Designing an antibody Fv against UPF0235 protein GX748_01945

The target, UPF0235 protein GX748_01945 from the PVC group: MPWLTPTSDGCTVTVKATPRANRSEITGADPDWLRVRLQAPPVDGKANTELAALFASIFSIPKRAVELLSGDTARLKRIKLHGVPAETAAAVVARLTHDA

The starting heavy and light variable domains: VH: DVQLQESGPSLVKPSQTLSLTCSVTGDSIKNLAWSWIRKFPGNRLEYMGYVKPNDKAFYNPSLKSRISITRDTSKNQYYLDLNSVTTEDTATYYCANFMLNYWGQGTLVTVSA VL: DIVLTQSPATLSVTPGNSVSLSCRASQSVKTVLHWYQQKSHESPRLLIKAATQRVSGIPSRFSGSGSGTDFTLSINSVETEDFGMYFCQQAGSLPPTFGGGTKLEIK

Predicted complex (target, then binder):
């Protein structure tokens, strides 16, 4: 899964964010990124804050454990999930994106 | 932090629909997935399903034609409906978050004539 | 469905001694296995996530190990408040499933 990279203390995920949605959620997994919708407007500070809060809640980790590595002003973002093994992240995403 | 509380009847007759409410406080349910689990007499736990932010749900295949999980974001509540119950559906029912680290206190539902 | 088999079904121990509880999966769940404690009249309490990660607020006498199909919960120097039921739960595959539990009781 190219969107998911194991690290020694967690994993990194690649996200393609779509702002101004009617709800915030992970909507799917493409090979190179997770598709994520955010309610926040396309002001990157608000979108990045909402993204961190969403992922912290989804993976049950503190907000400070969700670290934006790149893409501060871009739709394509790389995010470190401290303390989340890649296998756990893959299983969580598979459950959230399961369609039947 | 997040708190969950089950509510609903404690006694349901066979063939009826078991309907439960989970009231969530401390966070909005709008952007997260939320689960129902039950514990049978004899300590067997069964994951029943979850509802997602897009209002779609996953149901355990063992229950799939009988179960519905829905939500009302304006009330910050989500619901379990289990149709056509039998005495084998007697259990303690729990609501919980998606990662199963926040649980309600549980509510015992007895199915009896 | 992935079947989780916990053994022993009942484990009698004198407080102060150490114990290990086994959970075996019918197929690999990698590290996506969690441990819960449930005391009488209480909801389940998450102890260990992802096979080895102790949850904040859980005493250090609890530890988890294993991957794939063979997992262990260890309790070093059991205390009187530790008696109750222990469940493993996998989330590596849908539906999530639970083990049948191990009852930890005073010897």
């Amino acid at each position: 899964m190219p969107w998911l990279t194991p690290t020694s203390d967690g994993c990194t995920v690649t996200v393609k964010a779509t702002p101004r949605a009617n709800r915030s959620e992970i909507t799917g997994a493409d090979p190179d990124w997770l598709r994520v919708r955010l309610q926040a407007p396309p002001v990157d500070g608000k979108a990045n804050t909402e993204l961190a809060a969403l992922f912290a809640s989804i993976f049950s980790i503190p907000k400070r454990a969700v670290e934006l590595l790149s893409g501060d002003t871009a739709r394509l973002k790389r995010i470190k999930l401290h303390g989340v093994p890649a296998e756990t992240a893959a299983a969580v995403v598979a459950r959230l994106t399961h369609d039947a | 932090d997040v708190q969950l509380q089950e509510s609903g009847p404690s006694l349901v007759k066979p063939s009826q629909t078991l309907s439960l409410t989970c009231s969530v406080t401390g966070d909005s349910i709008k952007n997260l997935a939320w689960s129902w689990i039950r514990k049978f007499p004899g300590n067997r736990l069964e994951y029943m399903g979850y509802v997602k932010p897009n209002d779609k749900a996953f149901y355990n295949p063992s229950l799939k034609s009988r179960i519905s999980i829905t939500r009302d974001t304006s009330k910050n509540q989500y619901y379990l409906d289990l149709n056509s119950v039998t005495t084998e559906d007697t259990a303690t029912y729990y609501c919980a978050n998606f990662m199963l680290n926040y649980w309600g206190q549980g509510t015992l539902v007895t199915v009896s004539a | 469905d992935i079947v989780l088999t916990q053994s022993p079904a009942t484990l009698s121990v004198t407080p102060g001694n150490s114990v290990s509880l086994s959970c075996r999966a019918s197929q690999s769940v990698k590290t996506v296995l969690h441990w819960y404690q449930q005391k009488s009249h209480e909801s389940p309490r998450l102890l260990i996530k992802a096979a080895t990660q102790r949850v904040s607020g859980i005493p250090s006498r609890f530890s988890g190990s294993g991957s794939g199909t063979d997992f262990t919960l260890s309790i070093n120097s059991v205390e009187t408040e530790d008696f109750g039921m222990y469940f493993c739960q996998q989330a590596g595959s849908l539906p999530p499933t639970f083990g049948g539990g191990t009852k930890l009781e005073i010897k």

The site spans target residues Asn22 to Glu25, Gln39, Leu54 to Ile61, and Gly83 to Asp99, a stretch that includes a helix. Antibody numbering is sequential along each chain. All structures and outcomes here are computed, and none has been checked by experiment. Each candidate is built on, and compared with, the best design so far, called the baseline.

What happens with heavy P53H and light L94W together?

Prediction: The pair strongly destabilizes the complex. In CDR-H2, heavy Pro53 packs against target Glu25 and hydrogen-bonds through its backbone to Arg23, while light Leu94 in CDR-L3 lies against target Arg95 and His98. The candidate has no reliable pose. Either larger ring might crowd the interface.

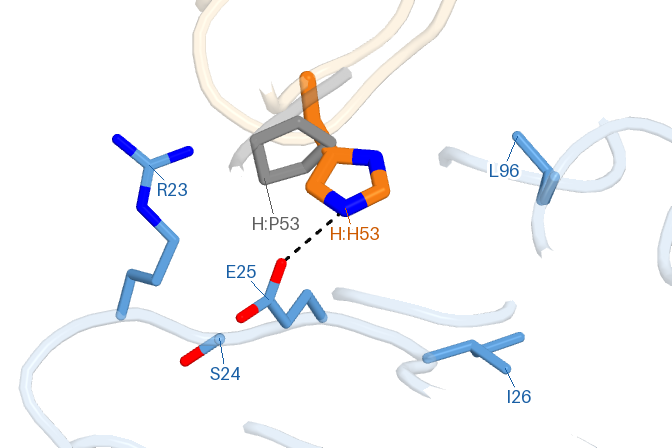
Heavy P53H near target Arg23, Ser24 and Glu25, with the old side chain gray, the new one orange and the target blue. In every panel, a dashed line is a polar contact in that particular model; the description keeps to bonds found in a majority of the models.

How does heavy F98P fare in CDR-H3?

Prediction: It is computed to be highly unfavorable. Heavy Phe98 rests on target Arg95 and Leu96, and with proline the binding mode becomes uncertain. Proline probably reaches too little of that surface and may distort the loop.

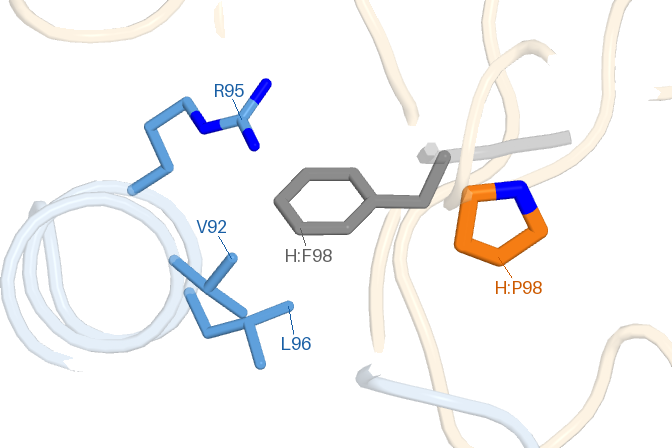
Heavy F98P, overlaid on the baseline pose, with target Val92, Arg95 and Leu96.

What about heavy N101D, in the same loop?

Prediction: This mutation is predicted to stabilize the complex greatly. Both asparagine and aspartate hydrogen-bond to target Ser60. A charged carboxylate may accept that bond more strongly, though the contacts alone do not explain so large a gain. Heavy Asp101 joins the baseline.

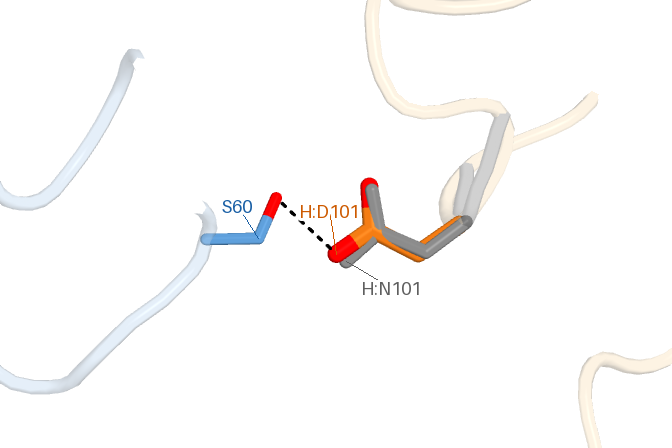
Heavy N101D beside target Ser60.

What follows from combining heavy N31A with light A91G?

Prediction: The result is strongly unfavorable. Heavy Asn31 in CDR-H1 hydrogen-bonds to target Gln39 and the Ser24 backbone, whereas alanine keeps only the packing on Ser24. Heavy Lys30 also lets go of target Asn22 and Arg23. Light residue 91 only grazes the target in either form, so the lost polar network is the likelier, though unproven, cause.

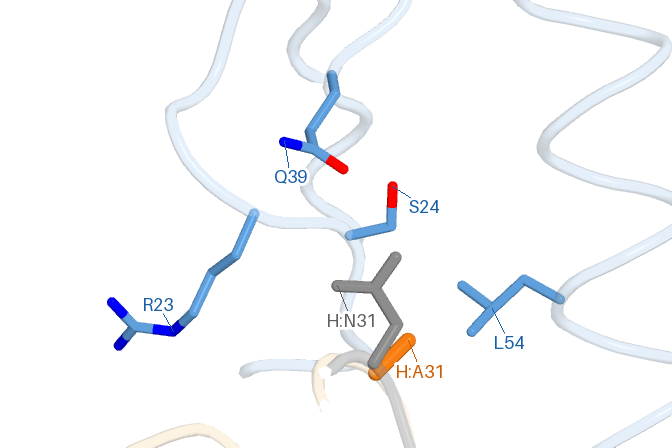
Heavy N31A with target Arg23, Ser24, Gln39 and Leu54.

Suppose CDR-H3 takes heavy F98M/D101G?

Prediction: Marked destabilization is expected. No dependable pose emerges. Glycine removes the side chain that bonds to target Ser60, and methionine puts a flexible chain where a ring met Arg95 and Leu96. Their effects cannot be separated.

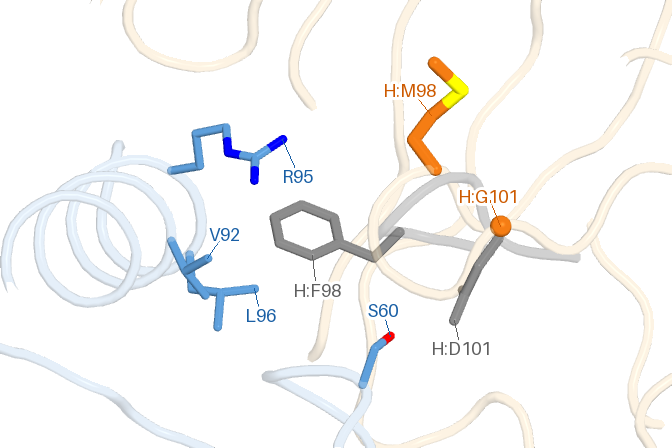
Heavy F98M/D101G, overlaid on the baseline pose, with target Ser60, Val92, Arg95 and Leu96.

What does light K49M do in the framework?

Prediction: It is computed to destabilize the complex severely. Light Lys49 hydrogen-bonds to the target Ser60 backbone, while methionine merely brushes Gly83. Light Gln53 also loses its bond to the Gly83 backbone. Since methionine has a similar shape, lysine's amino group seems to be what matters.

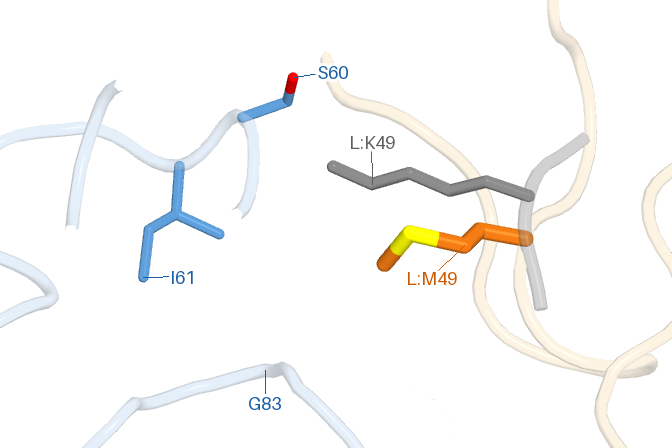
Light K49M with target Ser60, Ile61 and Gly83.

And heavy P53G?

Prediction: The mutation is unfavorable. Proline's packing on target Glu25 fades to a faint touch, and neighboring heavy Lys52 loses its bond to the target His98 backbone. The proline ring may both fill space and hold CDR-H2 in shape.

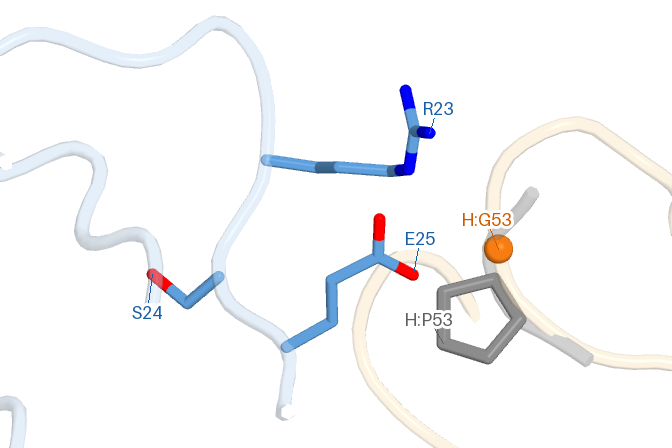
Heavy P53G with target Arg23, Ser24 and Glu25.

How does heavy F98I compare with the baseline?

Prediction: Isoleucine is predicted to destabilize the complex. It still meets target Arg95 and Leu96, but heavy Met99 leaves target Val92 and heavy Lys30 leaves Asn22 and Arg23. Heavy Arg71 also approaches the like-charged target Arg23. Branching close to the backbone may shift how the heavy chain sits, outweighing the contacts gained elsewhere.

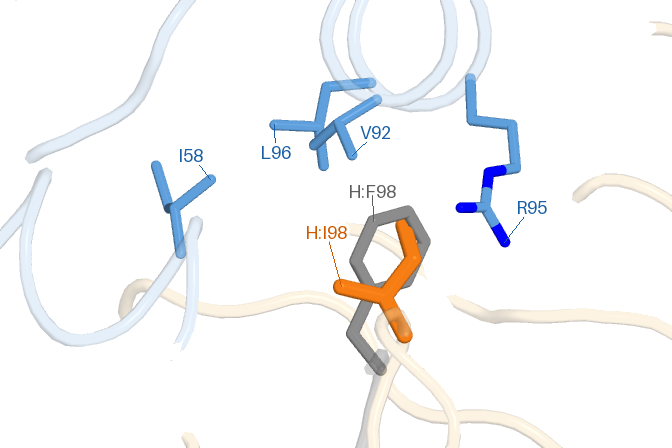
Heavy F98I with target Ile58, Val92, Arg95 and Leu96.

What comes of heavy D27Y in CDR-H1?

Prediction: The change is computed to be unfavorable. Heavy Asp27 has no lasting target contact, and tyrosine adds a hydrogen bond to target Ser57. The contacts do not explain the decline, and show that an extra bond need not help.

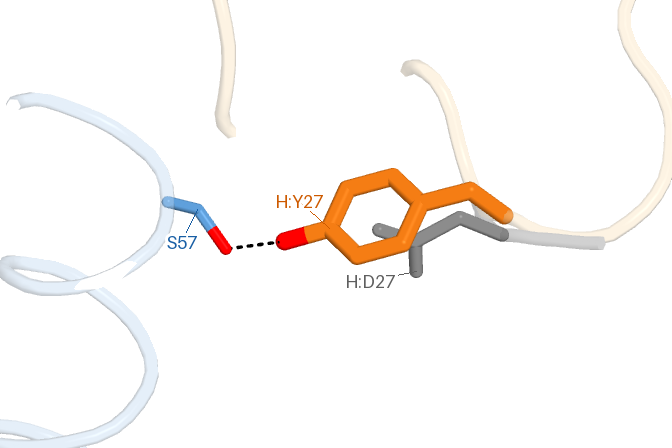
Heavy D27Y beside target Ser57.

What is the effect of light G92R in CDR-L3?

Prediction: Arginine is expected to stabilize the complex. Like the glycine it replaces, it scarcely reaches target Ala91, so no new contact accounts for the gain. A less flexible loop or the added charge could contribute. The baseline now carries light Arg92 along with heavy Asp101.

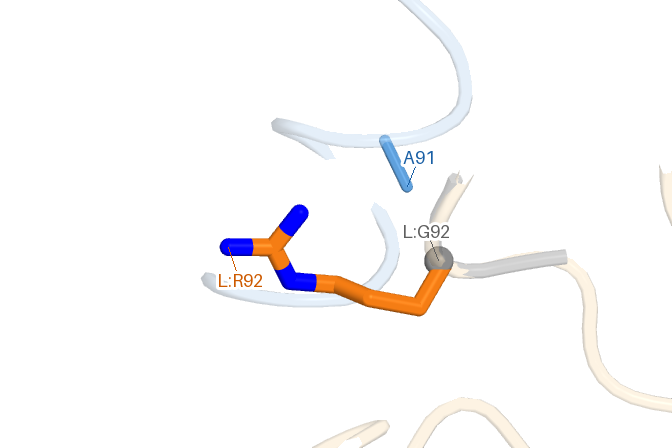
Light G92R beside target Ala91.

How does the complex respond to heavy K52Y?

Prediction: It is strongly destabilized in the model. Heavy Lys52 in CDR-H2 packs on target Leu96, hydrogen-bonds to its backbone and forms a salt bridge with Asp99. With tyrosine, no convincing pose is found. A neutral ring cannot supply the charge that this end of the target helix appears to favor.

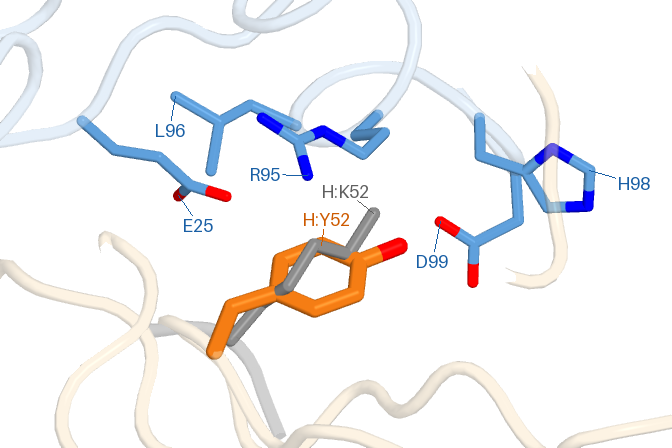
Heavy K52Y, overlaid on the baseline pose, with target Leu96, His98 and Asp99.

What about nearby heavy Y50R?

Prediction: This is computed to be very unfavorable. Heavy Tyr50 lies against target Arg95 and hydrogen-bonds to its backbone, whereas the arginine candidate cannot be placed with confidence. Repulsion between the two arginines is a plausible reason, as is loss of the flat ring.

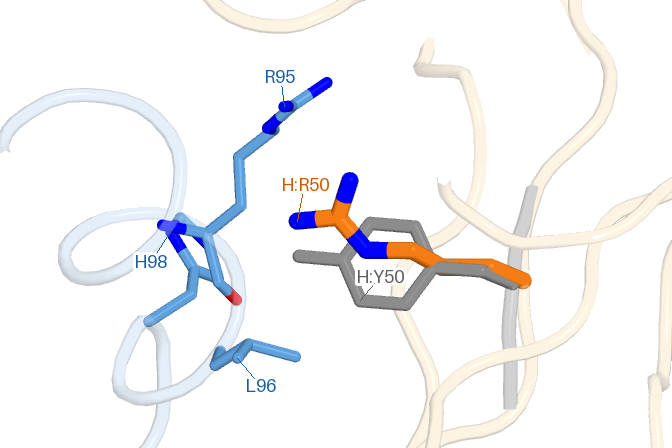
Heavy Y50R, overlaid on the baseline pose, with target Arg95, Leu96 and His98.

What if heavy F98L is paired with light P96L?

Prediction: The combination is favorable. Heavy Leu98 keeps phenylalanine's packing on target Arg95 and Leu96. In CDR-L3, light Leu96 presses against Arg95, which proline hardly reached, and the light Ala91 backbone gains a hydrogen bond to that arginine. Enclosing it more fully probably helps, but neither mutation can be credited alone. Both enter the baseline.

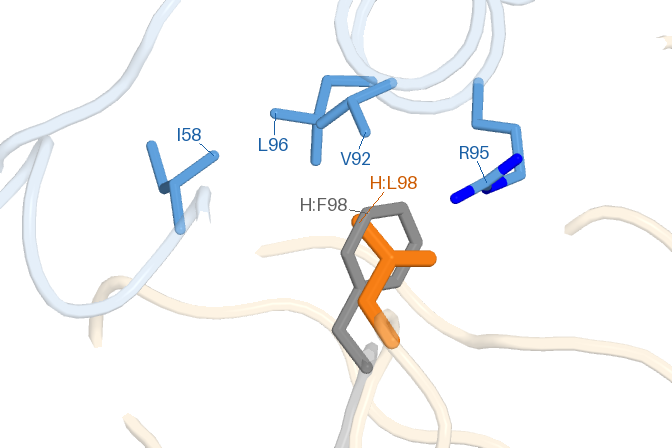
Heavy F98L with target Ile58, Val92, Arg95 and Leu96.

Where does light V32I in CDR-L1 lead?

Prediction: Stability is essentially unchanged. Isoleucine packs on target Glu87 and Thr88 just as valine does, although heavy Leu98 slips off Arg95. The extra carbon seems tolerated without benefit, and the baseline keeps valine.

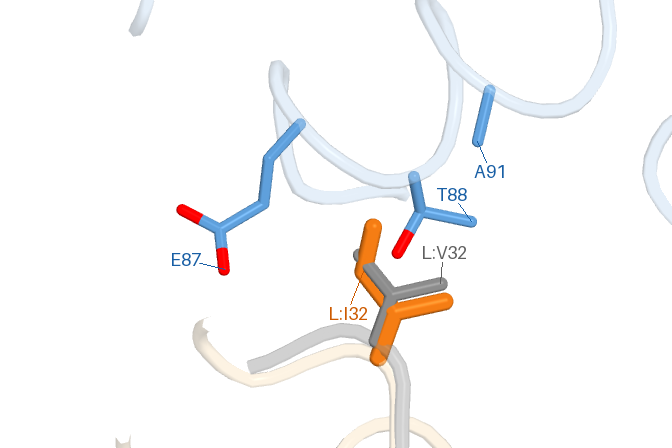
Light V32I with target Glu87, Thr88 and Ala91.

How does light L96F fare?

Prediction: Phenylalanine is predicted to destabilize the complex. It still lies against target Arg95, and heavy Lys56 gains contact with Asp99, but heavy Met99 loses its packing on Phe59. The larger ring may nudge CDR-H3 out of place.

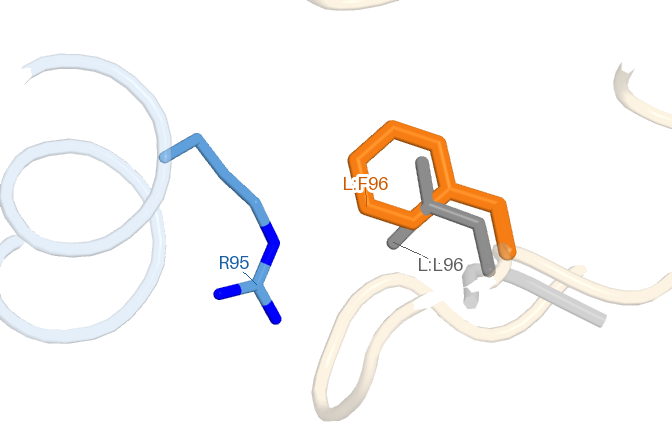
Light L96F beside target Arg95.

What happens with heavy L32I/Y50H?

Prediction: Together they are computed to be unfavorable. Heavy Leu32 in CDR-H1 covers target Ser57 and Ile58, while isoleucine meets only Ile58. Histidine preserves tyrosine's contacts with target Arg95. Despite new contacts elsewhere, heavy Lys30 and Asn31 lose their bonds to the backbone of target Asn22 and Ser24. This suggests a disturbed CDR-H1, though neither mutation is isolated.

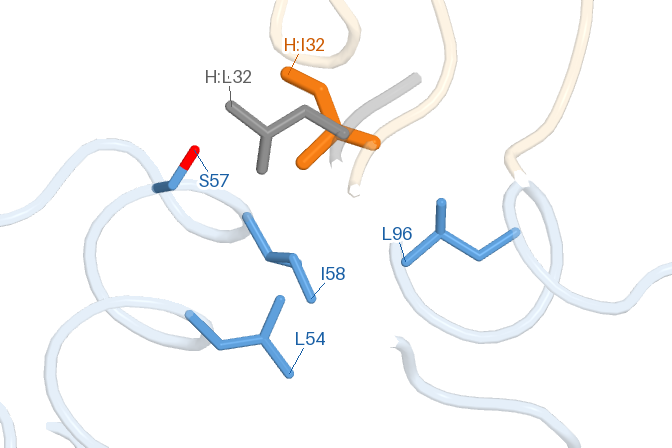
Heavy L32I with target Leu54, Ser57, Ile58 and Leu96.

The best design carries heavy F98L/N101D and light G92R/P96L. It has a confidently modelled interface and is predicted to form a far more stable complex than the starting design.

Its sequence: VH: DVQLQESGPSLVKPSQTLSLTCSVTGDSIKNLAWSWIRKFPGNRLEYMGYVKPNDKAFYNPSLKSRISITRDTSKNQYYLDLNSVTTEDTATYYCANLMLDYWGQGTLVTVSA VL: DIVLTQSPATLSVTPGNSVSLSCRASQSVKTVLHWYQQKSHESPRLLIKAATQRVSGIPSRFSGSGSGTDFTLSINSVETEDFGMYFCQQARSLPLTFGGGTKLEIK

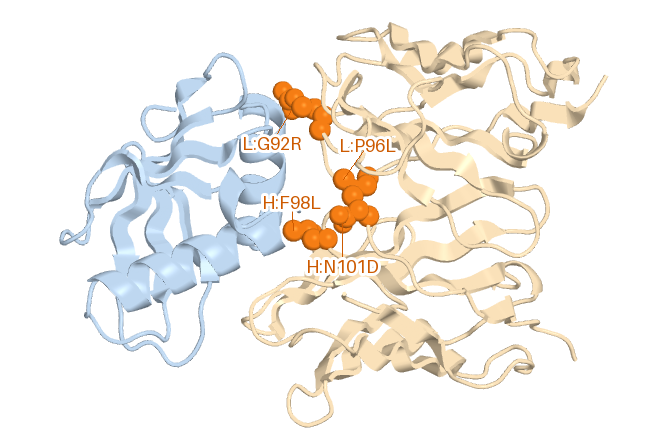
The whole final complex, with the target pale blue, the binder pale orange and side chains that differ from the start as orange spheres.

What, then, does this target want? The predictions favor surrounding target Arg95 with uncharged side chains: heavy Tyr50, light Leu94, and leucines at heavy 98 and light 96. Just beyond it, they favor positive heavy Lys52 facing target Asp99. At target Ser60, they favor an acceptor for the side chain, heavy Asp101, and a donor for the backbone, light Lys49, with heavy Met99 packed alongside.

At the edges, the favored design keeps heavy Lys30 and Asn31 bonded to the target loop at Asn22 to Ser24, heavy Leu32 on Ser57 and Ile58, and heavy Pro53 on Glu25. Light Thr31 bonds to target Glu87, with valine or isoleucine at light 32. Arginine is preferred to glycine at light 92, for reasons the contacts leave open.

The predictions argue against replacing either lysine, heavy 52 or light 49, with a neutral side chain. They also disfavor arginine at heavy 50, proline or isoleucine at heavy 98, glycine at heavy 53, tyrosine at heavy 27 and phenylalanine at light 96.